The target is a bacterial organic solvent tolerance-like N-terminal domain-containing protein.

Target sequence: MKNYLLIFALGLMVLTSKVFAQSASLSLSGESHDINLPVEITANSLSINQSSNSAIFEGTAYVGQGSLRLSADKIVVSYDQETGKVTSIEATGKVIFTNGEDVAEAESAIYKIDTGLLKMSGNVLLVQGKSTISGNYLDMNILENIASLTGNVKTTLAPN

Starting minibinder: SNVRFRFILEPSPKGPDIDQFPVFMEAMRTKEMKKVFEEAEKYDDPELTIIVENGKVTTKISN

Co-folded model of the target and the binder:
Amino acid sequence: MKNYLLIFALGLMVLTSKVFAQSASLSLSGESHDINLPVEITANSLSINQSSNSAIFEGTAYVGQGSLRLSADKIVVSYDQETGKVTSIEATGKVIFTNGEDVAEAESAIYKIDTGLLKMSGNVLLVQGKSTISGNYLDMNILENIASLTGNVKTTLAPN
Amino acid sequence: SNVRFRFILEPSPKGPDIDQFPVFMEAMRTKEMKKVFEEAEKYDDPELTIIVENGKVTTKISN
Repeated sequence: MKNYLLIFALGLMVLTSKVFAQSASLSLSGESHDINLPVEITANSLSINQSSNSAIFEGTAYVGQGSLRLSADKIVVSYDQETGKVTSIEATGKVIFTNGEDVAEAESAIYKIDTGLLKMSGNVLLVQGKSTISGNYLDMNILENIASLTGNVKTTLAPN
Repeated sequence: SNVRFRFILEPSPKGPDIDQFPVFMEAMRTKEMKKVFEEAEKYDDPELTIIVENGKVTTKISN
């Protein structure tokens, strides 16, 4: 009779630890994104790393595709040598992502151009209208206009 | 006198099998591109636009 109480208590502890993982799922207000639109990158310096198949854009670096905008201190564009396709755009330092009226800030971001997936990390702040949402990580599907914040998620509503 | 860079990667009209980013990477090593950089530096606060489309690299200097 006593053995069932111990097994039940251990199972409860595992379940309760998963319930405390903080996350927020959001619908974004931006327009549908077309990944076939041109990619534009600007910066104050450009260097090429042939061994890593990347171009490095530094100094007020900016990436645009349609309505999407990404800015940072440094942006690294990498490509797959076999296919010749751009695989990732990595942004570091004062990262700002915008899509319409949605604004996200972080320390770093990785944008997968072929899938529309954006991952941001480091003191993430998402601003939607008068509300702010902070967390450690942001996963965003730009094609579906869905975002998810995780890690110490806090929501603040600004008064009028 | 600093050159600001503007890079544009146009999608291929022939589909995904066209390799355009390595075309840009190789173009950046050429003497022709070095001459374009030197020409751009003659302007006051120029922008050098580098466009990759259909396996071709074109350049434009604006001020």

All structures and outcomes here come from computed predictions, and none reflects a measurement of binding.

## Design 1: Glu10Val

Glu10Val ranks higher than the start and becomes the working design. Glu10, on the binder's first strand, rests against target Pro38, whereas valine makes no lasting contact with the target. The contacts alone don't explain the gain.

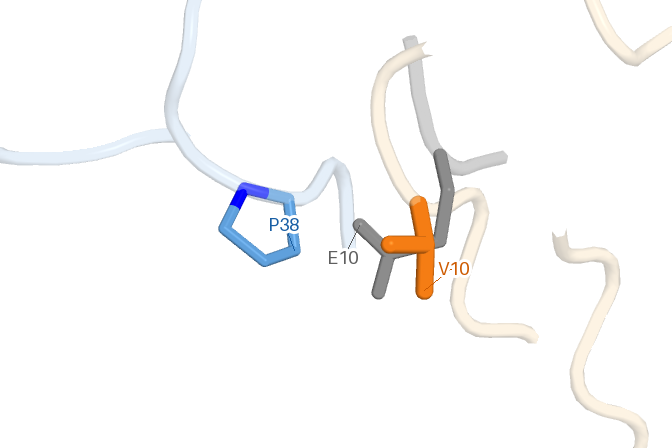
Glu10Val, with the old side chain in gray, the new one in orange and target Pro38 in blue. Only one of the repeated predictions is pictured each time, with dashes for its possible hydrogen bonds; the description keeps to bonds found in a majority of the models.

## Design 2: Ile8Trp

The predicted effect of Ile8Trp is strongly negative. Ile8, on the same strand, only grazes target Pro38 and Val39, yet with tryptophan there the binder cannot be placed with confidence. Isoleucine suits strands well, and the much bulkier ring may disturb the binder's own packing. Ile8 stays.

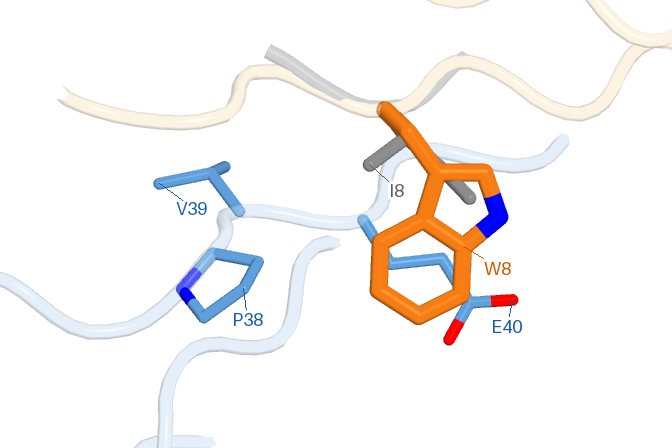
Ile8Trp beside target Pro38, Val39 and Glu40.

## Design 3: Phe7Ser

Phe7Ser ranks lower than the working design and is dropped. Phe7 forms a backbone hydrogen bond with target Ile41 and lays its ring against target Ile41 and Phe57. Serine keeps the bond but loses the nonpolar contacts.

Elsewhere, binder Phe24 reaches target Phe57 and binder Met25 reaches target Ala55, while binder Phe5 loses touch with target Asn44. A small polar side chain is probably a poor match for this greasy patch.

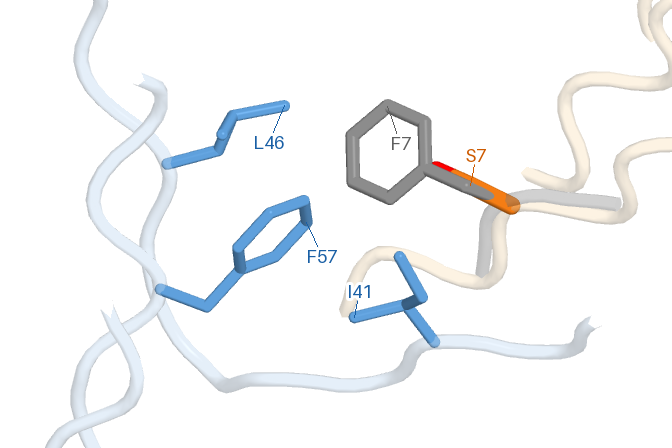
Phe7Ser with target Ile41, Leu46 and Phe57.

## Design 4: Pro16Ile/Ile18Leu

Pro16Ile/Ile18Leu ranks far lower, so neither swap is kept. In the working design, Pro16 sits in a loop that brushes target Ile35 and Asn36, and Ile18, in the first helix, has no consistent target contact. The variant has no reliable docked position, and the effects of the two swaps cannot be separated.

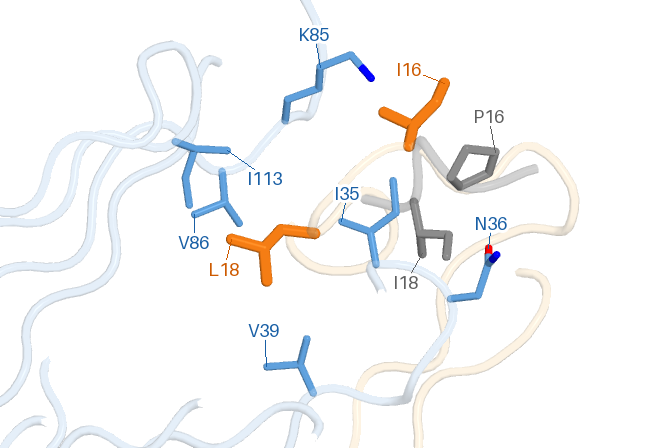
Pro16Ile/Ile18Leu laid onto the earlier design's pose, near target Ile35, Asn36, Val39, Lys85, Val86 and Ile113.

## Design 5: Pro11Glu/Pro22Ile

For Pro11Glu/Pro22Ile, the predicted effect is sharply negative. The binder's loop residue Pro11 nestles against target Asn36, Leu37 and Pro38, and its helix residue Pro22 meets target Tyr79 and Gly84. With both replaced, no convincing complex emerges. Proline restricts the backbone as well as offering a compact nonpolar surface, so either swap could alter local shape. Both prolines stay.

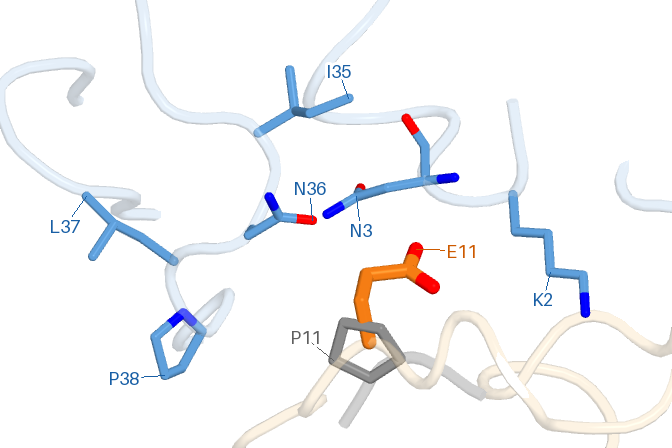
Pro11Glu with target residues including Asn36, Leu37 and Pro38.

## Design 6: Pro22Gly/Leu48Val

Pro22Gly/Leu48Val ranks lower and is set aside. Glycine trades proline's contacts with target Tyr79 and Gly84 for a backbone hydrogen bond to Gly84. Binder position 48, on the second strand, has no regular target contact in either form.

Binder Arg4 also lets go of target Thr42 and Ala43, while binder Phe5 gains target Phe57. Glycine's flexibility may loosen the helix, though Leu48Val could equally affect the fold.

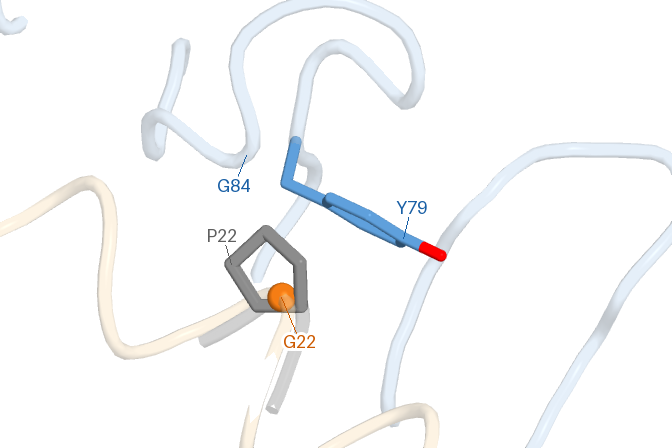
Pro22Gly next to target Tyr79 and Gly84.

## Design 7: Arg6Met

Arg6Met has a large negative predicted effect. From the binder's first strand, Arg6 lies against target Glu40 and Thr42 and forms a salt bridge with Glu40. Methionine is also long but has no charge, and the binder's placement becomes uncertain. This suggests that the charge pair matters, and Arg6 stays.

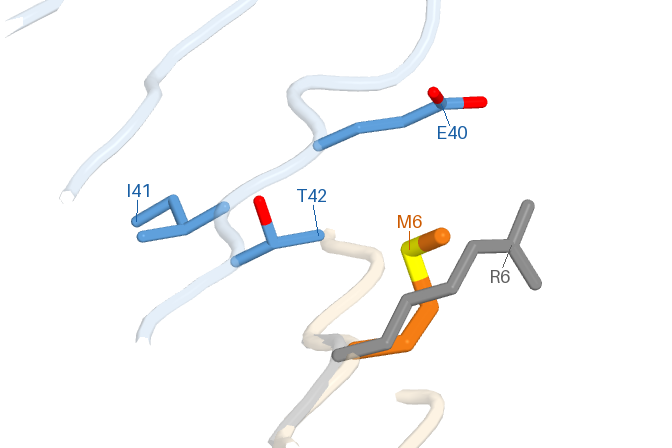
Arg6Met alongside target Glu40, Ile41 and Thr42.

## Design 8: Arg4His/Phe7Tyr

With Arg4His/Phe7Tyr, the binder ranks far lower. Its strand residue Arg4 touches target Thr42 and Ala43, and hydrogen bonds to target Thr42, Asn44 and the backbone of Gly59 and Thr60. Histidine has less reach, while tyrosine brings a hydroxyl to the nonpolar patch at target Ile41 and Phe57. Either could be costly, but there is no trustworthy complex to inspect. Neither is kept.

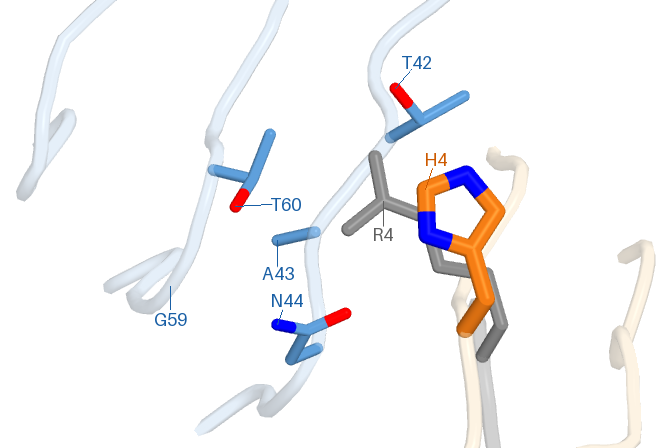
Arg4His with target Thr42, Ala43, Asn44, Gly59 and Thr60.

## Design 9: Leu9Lys

Leu9Lys ranks far below the working design. Leu9 pairs with target Val39 through a backbone hydrogen bond, and the lysine variant finds no dependable position on the target. Lysine could in principle make the same bond, so its charged side chain is the likely problem. Leu9 remains.

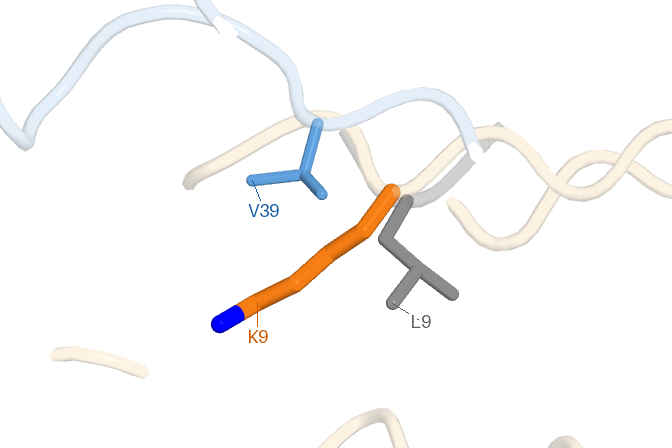
Leu9Lys beside target Val39.

## Design 10: Arg4Asn/Phe21Ile

The predicted effect of Arg4Asn/Phe21Ile is strongly negative, and the pair is discarded. Phe21 projects from the binder's helix into a hydrophobic cluster of target Ala55, Val77, Tyr79 and Val86. Isoleucine may fill that space poorly, and asparagine may fall short of Arg4's hydrogen bond partners. The modelled complex is too uncertain to check either idea.

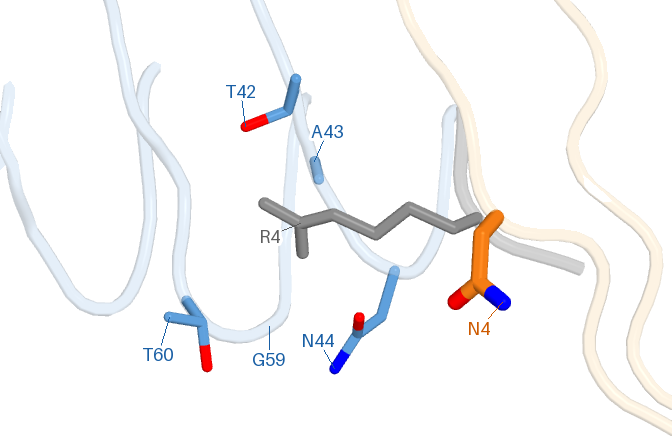
Arg4Asn near target Thr42, Ala43, Asn44, Gly59 and Thr60.

## Design 11: Phe7Val/Arg29Lys

Phe7Val/Arg29Lys ranks far higher, and both swaps join Glu10Val in the working design. Val7 keeps the backbone bond to target Ile41 but gives up the ring's contacts with target Ile41 and Phe57. In the helix, Lys29 leans on target Gln50 as arginine does.

Binder Phe24 and Met25 gain target Phe57 and Ala55, respectively, and binder Arg4 releases target Thr42 and Ala43. The same helix contacts appear with Phe7Ser, so they cannot explain the gain alone. Valine, unlike serine, is nonpolar and strongly favors strands, which may help, but neither swap is tested by itself.

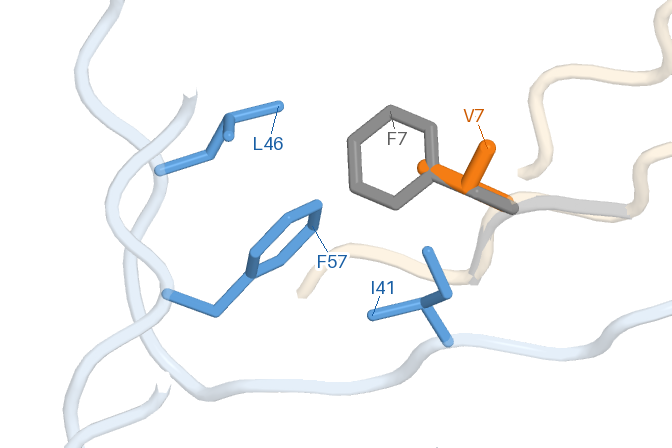
Phe7Val with target Ile41, Leu46 and Phe57.

## Design 12: Val10Glu

Val10Glu leaves the ranking about unchanged. Undoing the first swap restores the glutamate's contact with target Pro38, with no clear benefit or cost. Valine's earlier advantage therefore seems to depend on the rest of the sequence. The working design keeps Val10.

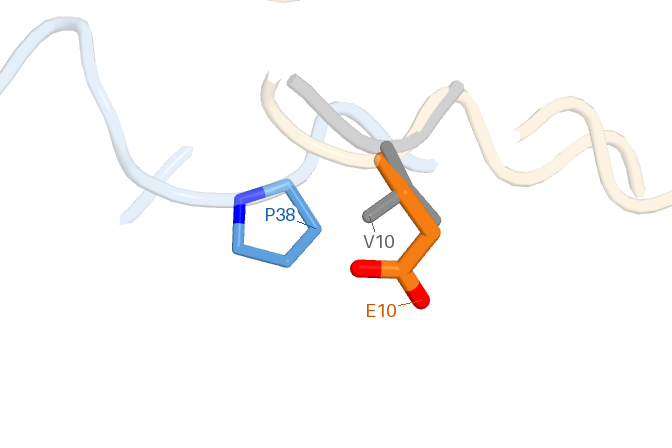
Val10Glu next to target Pro38.

## Design 13: Asp17Ala

Asp17Ala has a positive predicted effect and is carried forward. Asp17, early in the binder's helix, makes no stable target contact, whereas alanine tucks against target Pro38 and Val39. A methyl group plausibly suits these nonpolar neighbors better than a carboxylate, which prefers to stay in water.

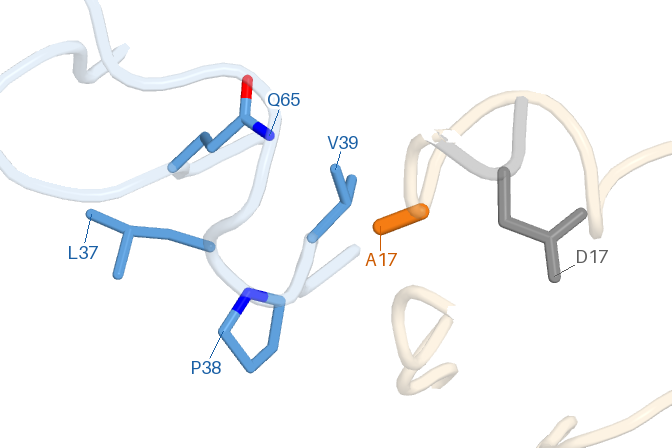
Asp17Ala among target Leu37, Pro38, Val39 and Gln65.

## Design 14: Pro16Tyr

Pro16Tyr ranks about level with the working design. Binder Pro16 now sits against target Ile35, and tyrosine keeps that contact while adding target Asn36. The loop apparently needs no proline here, but gains little from a larger ring. Pro16 stays.

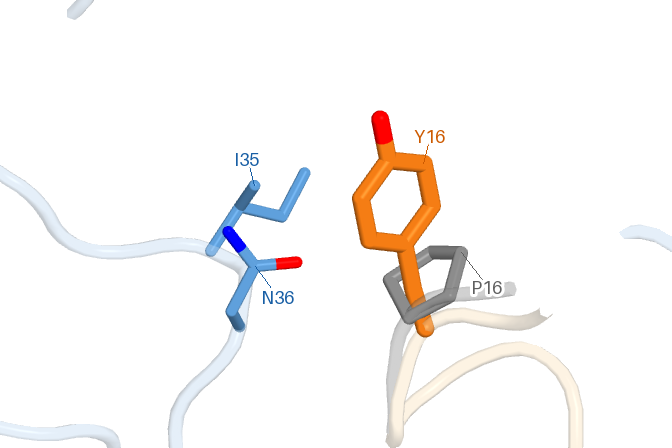
Pro16Tyr beside target Ile35 and Asn36.

## Design 15: Met25Val

The predicted effect of Met25Val is roughly neutral, and methionine is retained. From the binder's helix, Met25 spans target Ile48, Asn53, Ser54, Ala55 and Tyr79, of which the shorter valine reaches only Tyr79. Binder Asp19 also loses its contact and salt bridge with target Lys85, and binder Pro22 leaves target Tyr79. Meanwhile, binder Phe21 picks up target Ile41 and Phe57, which may offset the losses.

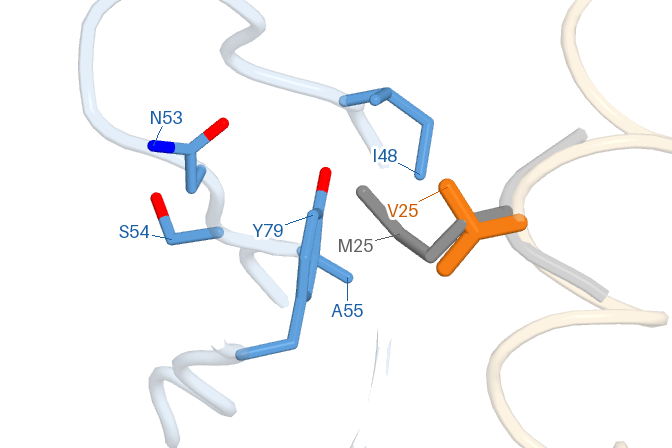
Met25Val with target Ile48, Asn53, Ser54, Ala55 and Tyr79.

## Design 16: Leu9Arg

Leu9Arg ranks far lower and is not kept. Binder Leu9 now presses against target Val39 as well as bonding to its backbone. Arginine preserves only the bond, and binder Asp19 loses its close packing with target Lys85. Taken with Leu9Lys, this suggests that a long, positively charged side chain fits poorly here, even with the backbone pairing intact.

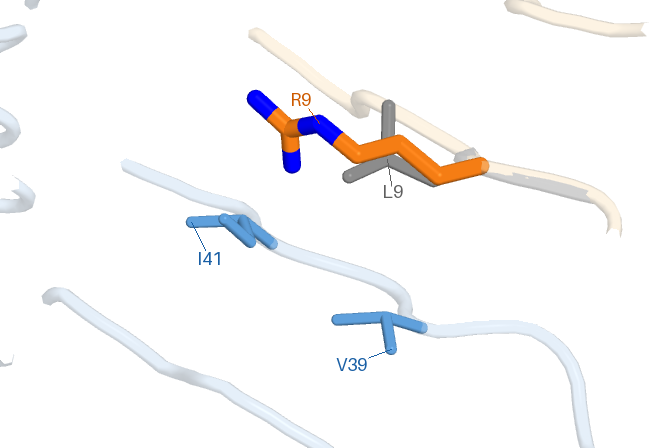
Leu9Arg near target Val39 and Ile41.

## Design 17: Ile18His

Ile18His makes little difference to the ranking, so Ile18 stays. Isoleucine touches target Val86, and histidine adds target Ile35 and Ile113. In exchange, packing is lost between binder Leu9 and target Val39, and between binder Asp19 and target Lys85. Leu9Arg loses those same contacts, so they alone are unlikely to account for its steep drop.

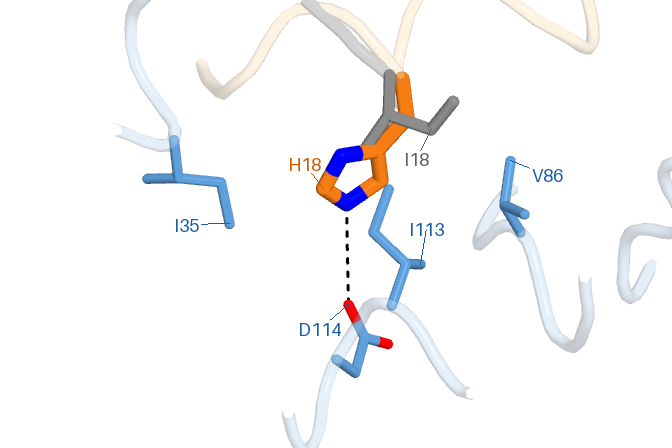
Ile18His with target Ile35, Val86, Ile113 and Asp114.

## What the target wants

The best design overall is Design 13, which carries Phe7Val/Glu10Val/Asp17Ala/Arg29Lys. It ranks far higher than the start, and its interface is predicted with confidence.

Final sequence: SNVRFRVILVPSPKGPAIDQFPVFMEAMKTKEMKKVFEEAEKYDDPELTIIVENGKVTTKISN

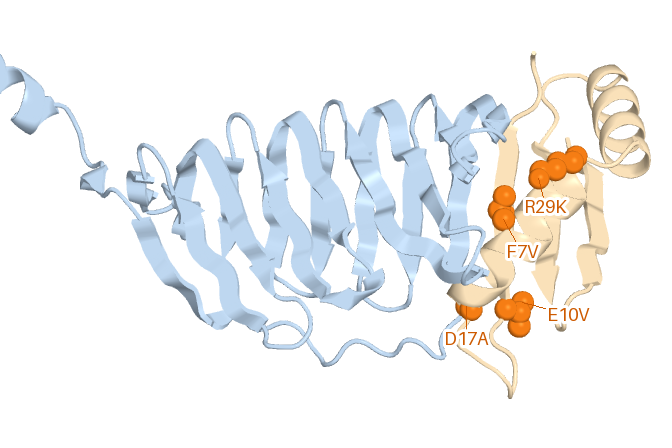
The final complex, with the target in pale blue, the binder in pale orange and the side chains that differ from the start as orange spheres.

The predictions favor a binder strand whose positions 5, 7 and 9 pair backbone to backbone with target Ala43, Ile41 and Val39. Along it, they favor Phe5 against target Ser45 and Leu46, a positive Arg6 opposite target Glu40, and nonpolar residues at 7 and 9. Valine at 7 does well, at least together with Lys29 near target Gln50.

The binder's helix supplies a broad hydrophobic face. A small Ala17 fits against target Pro38 and Val39, and binder Phe21 sits among target Ala55, Val77, Tyr79 and Val86. Binder Phe24, Met25 and Met28 cover the area around target Leu46, Ile48 and Phe57. The binder tolerates Tyr16, His18 or Val25, so more contact does not always mean a higher rank.

The predictions disfavor lysine or arginine at binder position 9, methionine at 6, serine at 7 and tryptophan at 8. They also suggest caution in replacing the binder's Arg4, Pro11, Phe21 or Pro22, although that evidence comes only from paired swaps.